# Side-chain edits to a nanobody against a cyanobacterial DUF3303 protein

The target was a DUF3303 domain-containing protein from Cyanobacteriota, or possibly one domain of it: MERVAVALWSFYREDPEQARRLDPLLAARLSRGWGSLRIECRDLAHRAMVCGVIDLLRPPLEALQLAREIRLVVAGEEPMVFPVSVPLSSSLLTYDESIGE

The starting nanobody was: EVQLLESGGGEVQPGGSLRLSCAASGFALKRYFVSWYRQAPGKQREWVSTIIPDDDIFYAESVKGRFTISRDNAKNTLYLQMSSLRAEDTAVYYCARLDPSGPGSSYPTWRKVWGQGTLVTVKP

A model of the two together, with the target as the first chain:
Amino acid sequence: MERVAVALWSFYREDPEQARRLDPLLAARLSRGWGSLRIECRDLAHRAMVCGVIDLLRPPLEALQLAREIRLVVAGEEPMVFPVSVPLSSSLLTYDESIGE
Amino acid sequence: EVQLLESGGGEVQPGGSLRLSCAASGFALKRYFVSWYRQAPGKQREWVSTIIPDDDIFYAESVKGRFTISRDNAKNTLYLQMSSLRAEDTAVYYCARLDPSGPGSSYPTWRKVWGQGTLVTVKP
């Protein structure tokens, strides 16, 4: 089993319901290269299932800097590409309050 | 109540070595992703290394081969052995427990429980 797959399930070890939601990945082939996690799905229906859990992949990938993007691939189809880090829709980040406080 | 307490920071010459400790209470380290981060003056906190419950270990590229993370489950203590230290390693070092978002979250996130930090200074 790829080390990345071990990390994905391990991150959710204390939440078995979320860990089981990753089960579509068991039928996929995972590989890493050039800052991407590549997920080879069998067909479009399988890719749709993986899409449904893409947000569960982001936290462990980001926490361990395992990839900057996720690529869902089906033979003969254009890949679907998701960033691992999802920026907020606007930059409403908290200002450093140590100034003036 | 969860607490993380770092120690072992200090001043060191370039090329030197230092071992940081993080004593955890209120939870078992072996059950979580536990990590070292660091923050240099004027910079954002950056990830250094993580050990996971399955004992796999991950390092930032900038520290590979120089730093070693380890966990002593009997003492519930996380370590960072640093060697070949460089001026750019000067930072406050933090340990953290990584928590996934709760079940059923519509936007999965994760958060960190932080220690207080320990300062490492590598003299120029």
């Amino acid at each position: 089993m790829e080390r990345v797959a071990v990390a994905l399930w391990s991150f959710y070890r204390e939440d078995p319901e979320q860990a089981r939601r990753l089960d579509p990945l068991l039928a996929a082939r995972l590989s890493r290269g050039w800052g991407s996690l590549r997920i080879e799905c069998r067909d479009l229906a399988h890719r749709a299932m993986v899409c449904g859990v893409i947000d569960l992949l982001r936290p462990p990938l980001e926490a361990l800097q395992l990839a900057r993007e996720i690529r869902l691939v089906v033979a003969g189809e254009e890949p679907m590409v998701f960033p691992v880090s999802v920026p907020l829709s606007s930059s409403l980040l908290t200002y450093d309050e140590s100034i003036g406080e | 109540e969860v607490q993380l307490l770092e120690s072992g920071g200090g001043e060191v010459q370039p090329g030197g070595s230092l071992r940081l400790s993080c004593a955890a209470s209120g939870f078992a380290l072996k059950r979580y992703f536990v990590s070292w981060y660091r923050q240099a003056p004027g910079k954002q906190r950056e990830w250094v290394s993580t050990i996971i419950p399955d004992d796999d270990i991950f390092y930032a590229e900038s520290v590979k081969g120089r730093f070693t993370i380890s966990r002593d489950n009997a003492k519930n203590t996380l370590y960072l052995q640093m060697s070949s230290l460089r001026a750019e390693d000067t930072a406050v070092y933090y340990c953290a427990r990584l928590d996934p978002s709760g079940p059923g979250s519509s936007y999965p996130t994760w958060r960190k429980v932080w220690g207080q930090g320990t300062l490492v200074t590598v003299k120029p």

Residues are numbered sequentially along each chain, without an antibody numbering scheme. All structures and binding outcomes here were computed rather than measured.

The site was largely helical. Target Val6, Ala7, Ser10, Phe11 and Tyr12 formed a mostly nonpolar surface with a second stretch running from Pro59 to Leu66, bordered by the charged Arg3, Arg13 and Glu14. In the starting model, the nanobody covered it with Phe33 from CDR1, Thr50 and Phe58 from CDR2, Pro100 and Trp110 from CDR3, and framework Trp47. Binder Arg31 and Asp54 made salt bridges to target Glu14 and Arg13, respectively.

Each design was built from, and compared with, the best sequence up to that point, called the parent sequence.

## Design 1: F33Y and F58R

F33Y and F58R together brought a large predicted loss. Binder Phe33 had rested against target Ala7, Ser10, Phe11 and Leu64, and binder Phe58 against target Arg3, Leu64 and Leu66. The variant could not be placed reliably. Tyrosine may have buried a hydroxyl without a partner, and arginine would have put a positive charge near target Arg3, but the two effects could not be separated.

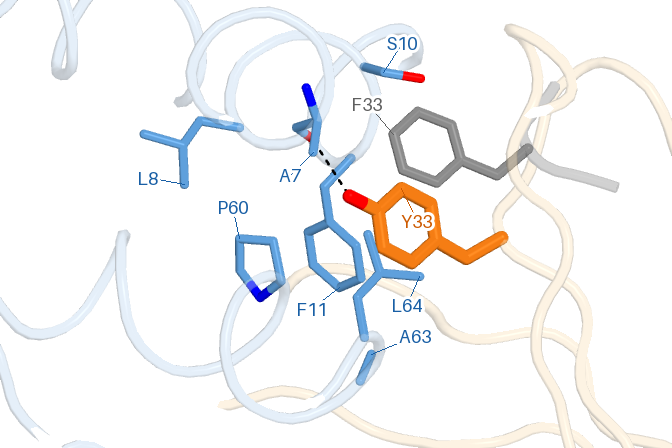
F33Y, with the old side chain in gray, the new one in orange, and target residues including Ala7, Ser10, Phe11 and Leu64 in blue. These views use one predicted model apiece and draw its polar contacts as dashes; the text counts only contacts that most of the models share.

## Design 2: F33A and P100V

With F33A and P100V, computed binding went down sharply. No dependable complex emerged, leaving only the old contacts to reason from. Alanine removed the ring that spanned both helical stretches, while valine replaced a rigid proline seated against target Phe11 and Tyr12. A cavity, an altered CDR3 shape or both could have been responsible.

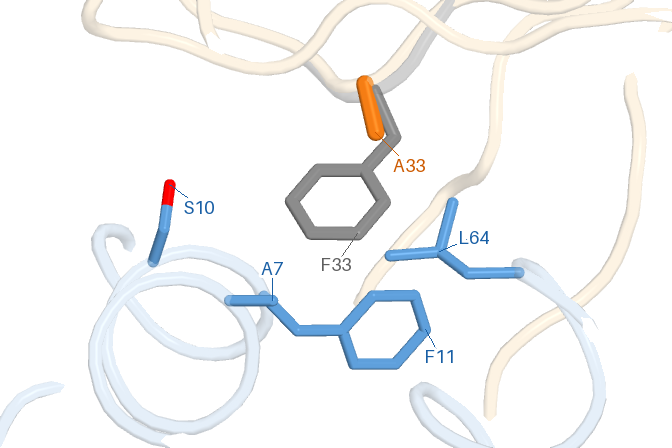
F33A beside target Ala7, Ser10, Phe11 and Leu64, with the variant superimposed on the earlier pose.

## Design 3: P108G

P108G scored above the parent sequence and replaced it. The proline had leaned on target Asp55 and Leu56, whereas glycine only grazed Asp55 and Pro59. Elsewhere, binder Arg31 gained packing against target Glu14. Since the edited position itself lost contact, the benefit may have come from glycine's backbone freedom, which could let CDR3 settle with less strain.

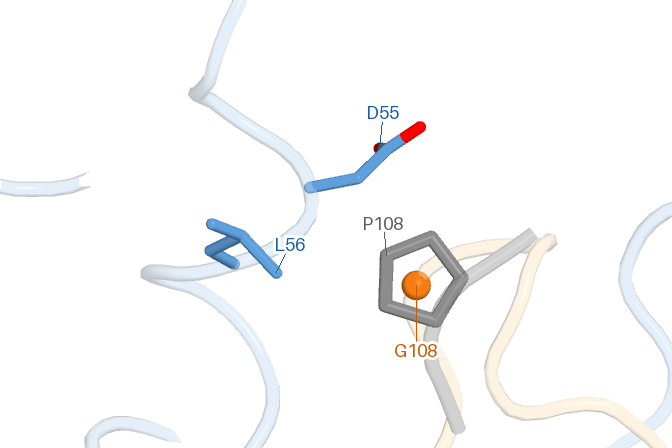
P108G with target Asp55 and Leu56.

## Design 4: V34T and D54F

The pair V34T and D54F gave a predicted gain, and both were carried forward. Binder position 34 had no consistent target contact before or after. Binder Asp54 had touched target Val6, hydrogen-bonded to Ser10 and formed a salt bridge with Arg13. Phenylalanine gave up those polar bonds and lay against Val6 and Ser10. Binder Phe33 also reached target Pro60, and binder Ile52 gained contact with target Val6 and Leu64.

Broader nonpolar packing plausibly outweighed the salt bridge, since charged groups pay a price for shedding water. Neither edit was tried alone, however, so an indirect contribution from V34T remained possible.

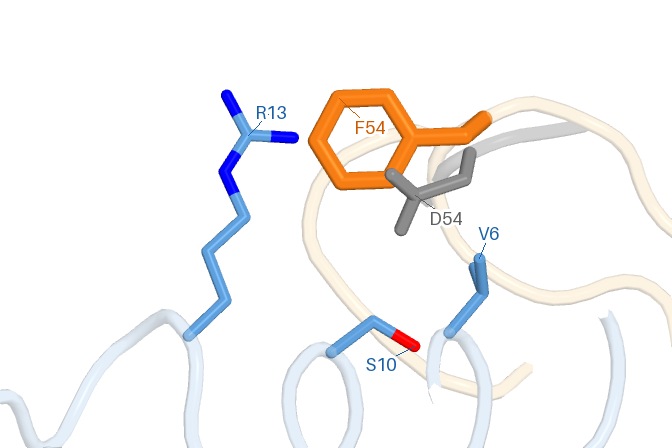
D54F with target Val6, Ser10 and Arg13.

## Design 5: S106V

S106V left computed binding about level and was not kept. The serine had brushed target Leu92 and Leu93, and valine made firmer contact with Leu93. That added hydrophobic contact lay outside the main patch and apparently counted for little.

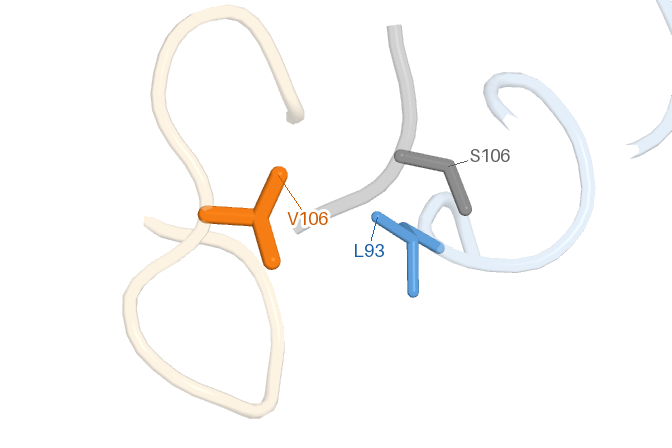
S106V near target Leu93, with the old binder superimposed on the new pose.

## Design 6: L98I

L98I was predicted to weaken binding. The leucine had made only glancing contact with target Phe11 and Ala63. Isoleucine sat more closely against Phe11, but binder Trp114 lost its contact with target Ser98. Branching nearer the backbone may have shifted the base of CDR3, at a cost that closer local packing did not repay.

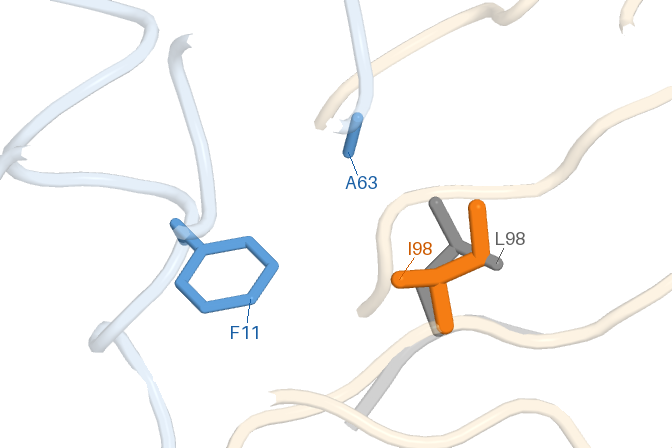
L98I with target Phe11 and Ala63.

## Design 7: I57E and P100W

The design carrying I57E and P100W scored far below the parent sequence. Binder Ile57 had made a backbone hydrogen bond to target Arg3, and binder Pro100 had fitted against target Phe11 and Tyr12. The new arrangement was too uncertain to read. Glutamate could in principle keep a backbone bond, which made tryptophan's bulk the likelier problem, though neither edit was isolated.

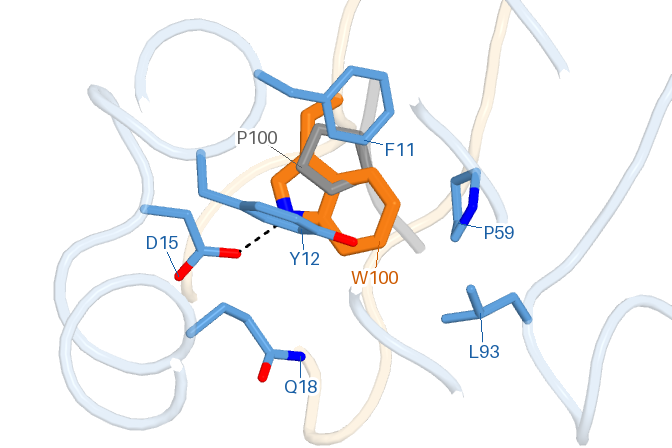
P100W among target residues including Phe11, Tyr12 and Pro59.

## Design 8: S106Y

There was no clear predicted gain or loss from S106Y, so serine stayed. Its light contact with target Leu92 and Leu93 gave way to a tyrosine with no persistent partner. Together with the valine result, this suggested that binder position 106 contributed little.

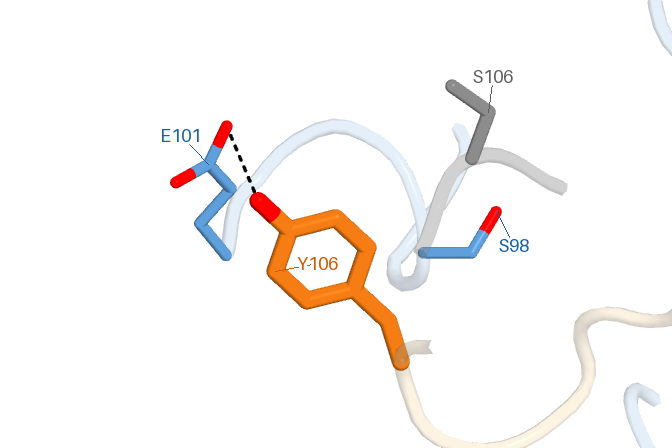
S106Y with target Ser98 and Glu101, the old binder overlaid on the new pose.

## Design 9: D56N

Computed binding went down steeply with D56N. The aspartate had only skimmed target Arg3 and Val6, yet the similarly sized amide left the nanobody without a trustworthy placement. The contacts did not explain so large an effect. The negative charge may have attracted target Arg3 from a distance or helped shape CDR2.

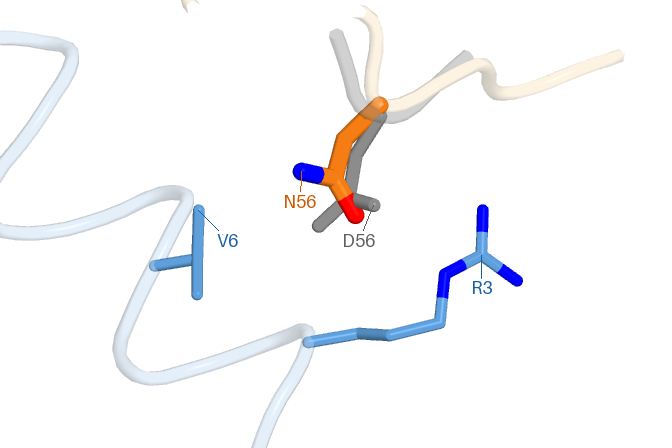
D56N with target Arg3 and Val6.

## Design 10: T50W

T50W produced a large predicted loss. The small threonine had sat directly against target Leu64, which binder Phe33, Trp47, Ile52 and Phe58 also surrounded. The variant had no well-defined binding mode, probably because this crowded cluster had no room for an indole ring.

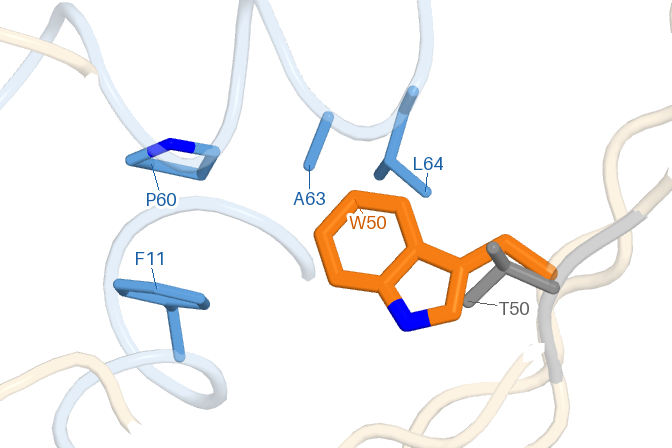
T50W overlaid on the earlier pose, with target Phe11, Pro60, Ala63 and Leu64.

## Design 11: K30N

K30N scored about the same as the parent sequence and was not retained. Lysine and asparagine each made only marginal contact with target Arg13. Removing a positive charge near that arginine might have seemed useful, but the side chain was probably too remote to matter.

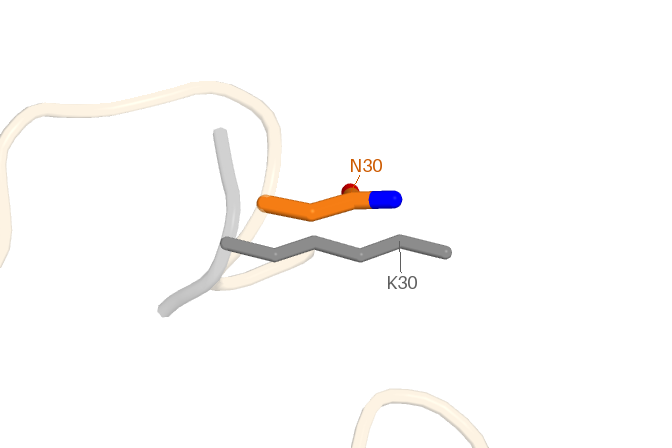
K30N, with no target residue near enough to be drawn.

## Design 12: F33S

F33S was predicted to weaken binding greatly. In the parent sequence, the ring joined target Ala7, Ser10 and Phe11 on one side to Pro60 and Leu64 on the other. With a small, polar serine, no convincing complex formed. This edit isolated binder position 33, as the earlier pairs had not, and supported the view that its ring anchored the interface.

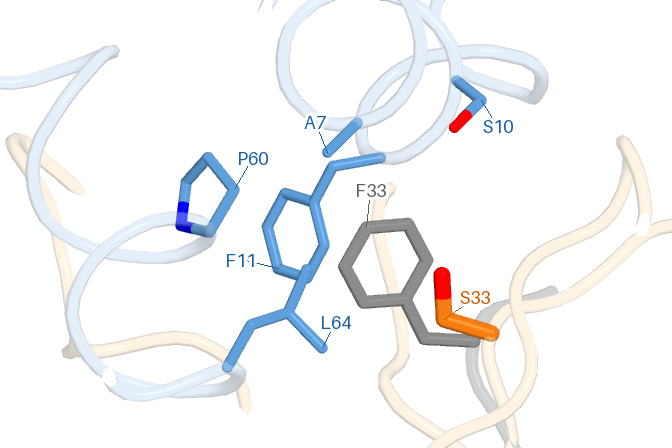
F33S overlaid on the earlier pose, with target Ala7, Ser10, Phe11, Pro60 and Leu64.

## Design 13: P100F

A large predicted loss followed P100F. Proline had nestled against target Phe11 and Tyr12, a favorable pairing because its ring hydrogens interact well with aromatic faces. The variant's position was unresolved. Valine, tryptophan and phenylalanine had now all appeared here in designs that fared much worse, the first two alongside other edits. Proline's compact shape, its backbone constraint or both seemed to matter.

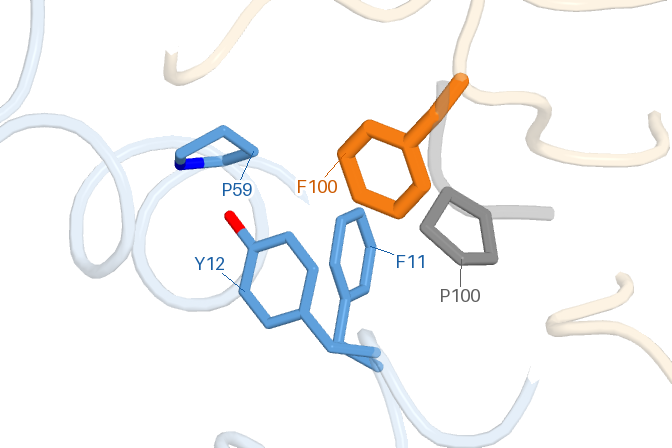
P100F with target Phe11, Tyr12 and Pro59.

## Design 14: P103T

After P103T, computed binding was essentially unchanged, and the parent sequence stood. Neither residue engaged the target consistently, and a new contact between binder Thr109 and target Leu92 brought no evident benefit. Unlike binder Pro100, this CDR3 proline appeared replaceable.

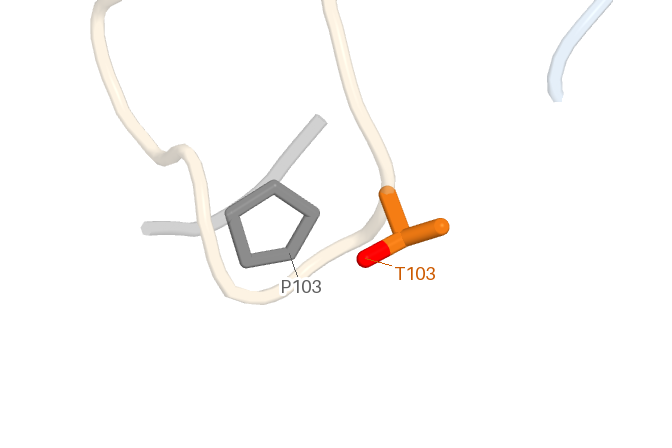
P103T, with the old binder overlaid on the new pose and no target residue near enough to be drawn.

## Design 15: I52W

I52W sent computed binding far down. The isoleucine had been tucked among target Val6, Ala7 and Leu64, and no reliable fit was found for the variant. As at binder position 50, tryptophan probably overfilled a space that suited a smaller residue.

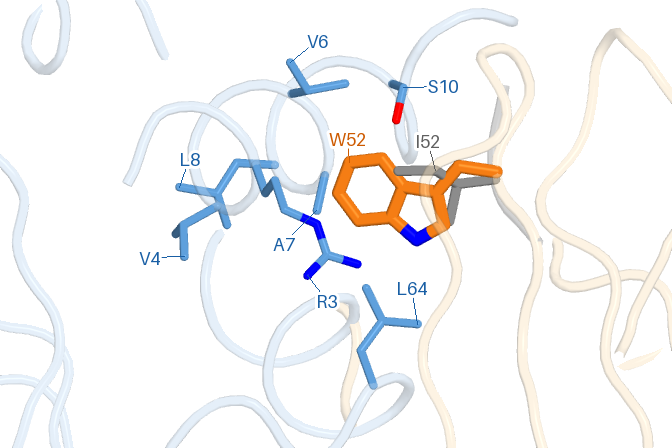
I52W overlaid on the earlier pose, among target residues including Val6, Ala7 and Leu64.

## Design 16: F58I

F58I scored far below the parent sequence. The phenyl ring had covered target Arg3, Leu64 and Leu66, and without it the docking became uncertain. Isoleucine is also hydrophobic, so the ring's reach and flat face were probably what counted. That reading also fitted the earlier design containing F58R.

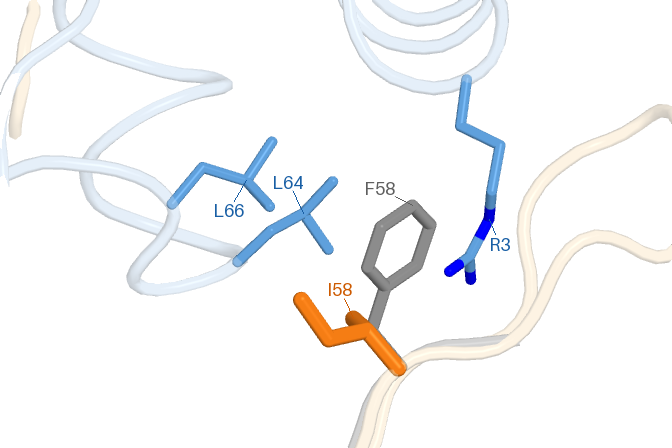
F58I overlaid on the earlier pose, with target Arg3, Leu64 and Leu66.

## Design 17: D99A

D99A was predicted to strengthen binding and was kept. Aspartate and alanine both touched target Phe11 only lightly. Elsewhere, binder Lys30 gained a backbone hydrogen bond to target Arg13, while binder Trp114 lost contact with target Ser98. The same contact had disappeared with L98I, so its loss alone was unlikely to explain that decline. Here, removing a charge beside a nonpolar surface may have made burial cheaper, though the local contacts did not establish this.

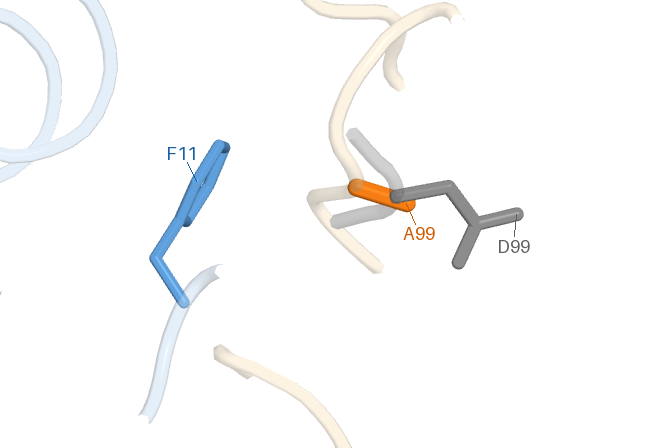
D99A with target Phe11.

## The final design

Design 17 was the best overall and scored far above the start, carrying V34T, D54F, D99A and P108G: EVQLLESGGGEVQPGGSLRLSCAASGFALKRYFTSWYRQAPGKQREWVSTIIPFDDIFYAESVKGRFTISRDNAKNTLYLQMSSLRAEDTAVYYCARLAPSGPGSSYGTWRKVWGQGTLVTVKP

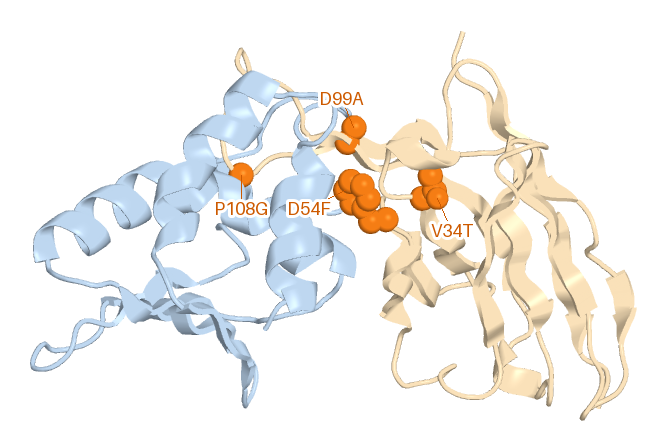
The final complex, with the target in pale blue, the binder in pale orange and side chains that differ from the start as orange spheres.

## What this target wants from a binder

The predictions favored a closely fitted, mostly nonpolar surface over target Ala7, Phe11 and Leu64. On the binder, that meant phenylalanine at positions 33 and 58, proline at 100, and modestly sized residues such as Thr50 and Ile52. Binder Trp47 and Trp110 also packed against the site, although neither was varied.

Around this core, the predictions favored keeping binder Asp56 and using alanine at 99, glycine at 108, and phenylalanine at 54 together with threonine at 34. Acidic residues therefore had to be judged individually, since one that formed a salt bridge could be replaced while one with only faint contacts did not tolerate even asparagine. The edits tried at binder positions 30, 103 and 106 made little difference.

For computed binding, the binder changes to avoid were shrinking either central phenylalanine, putting tryptophan at 50 or 52, replacing Pro100, neutralizing Asp56 and, less severely, exchanging Leu98 for isoleucine.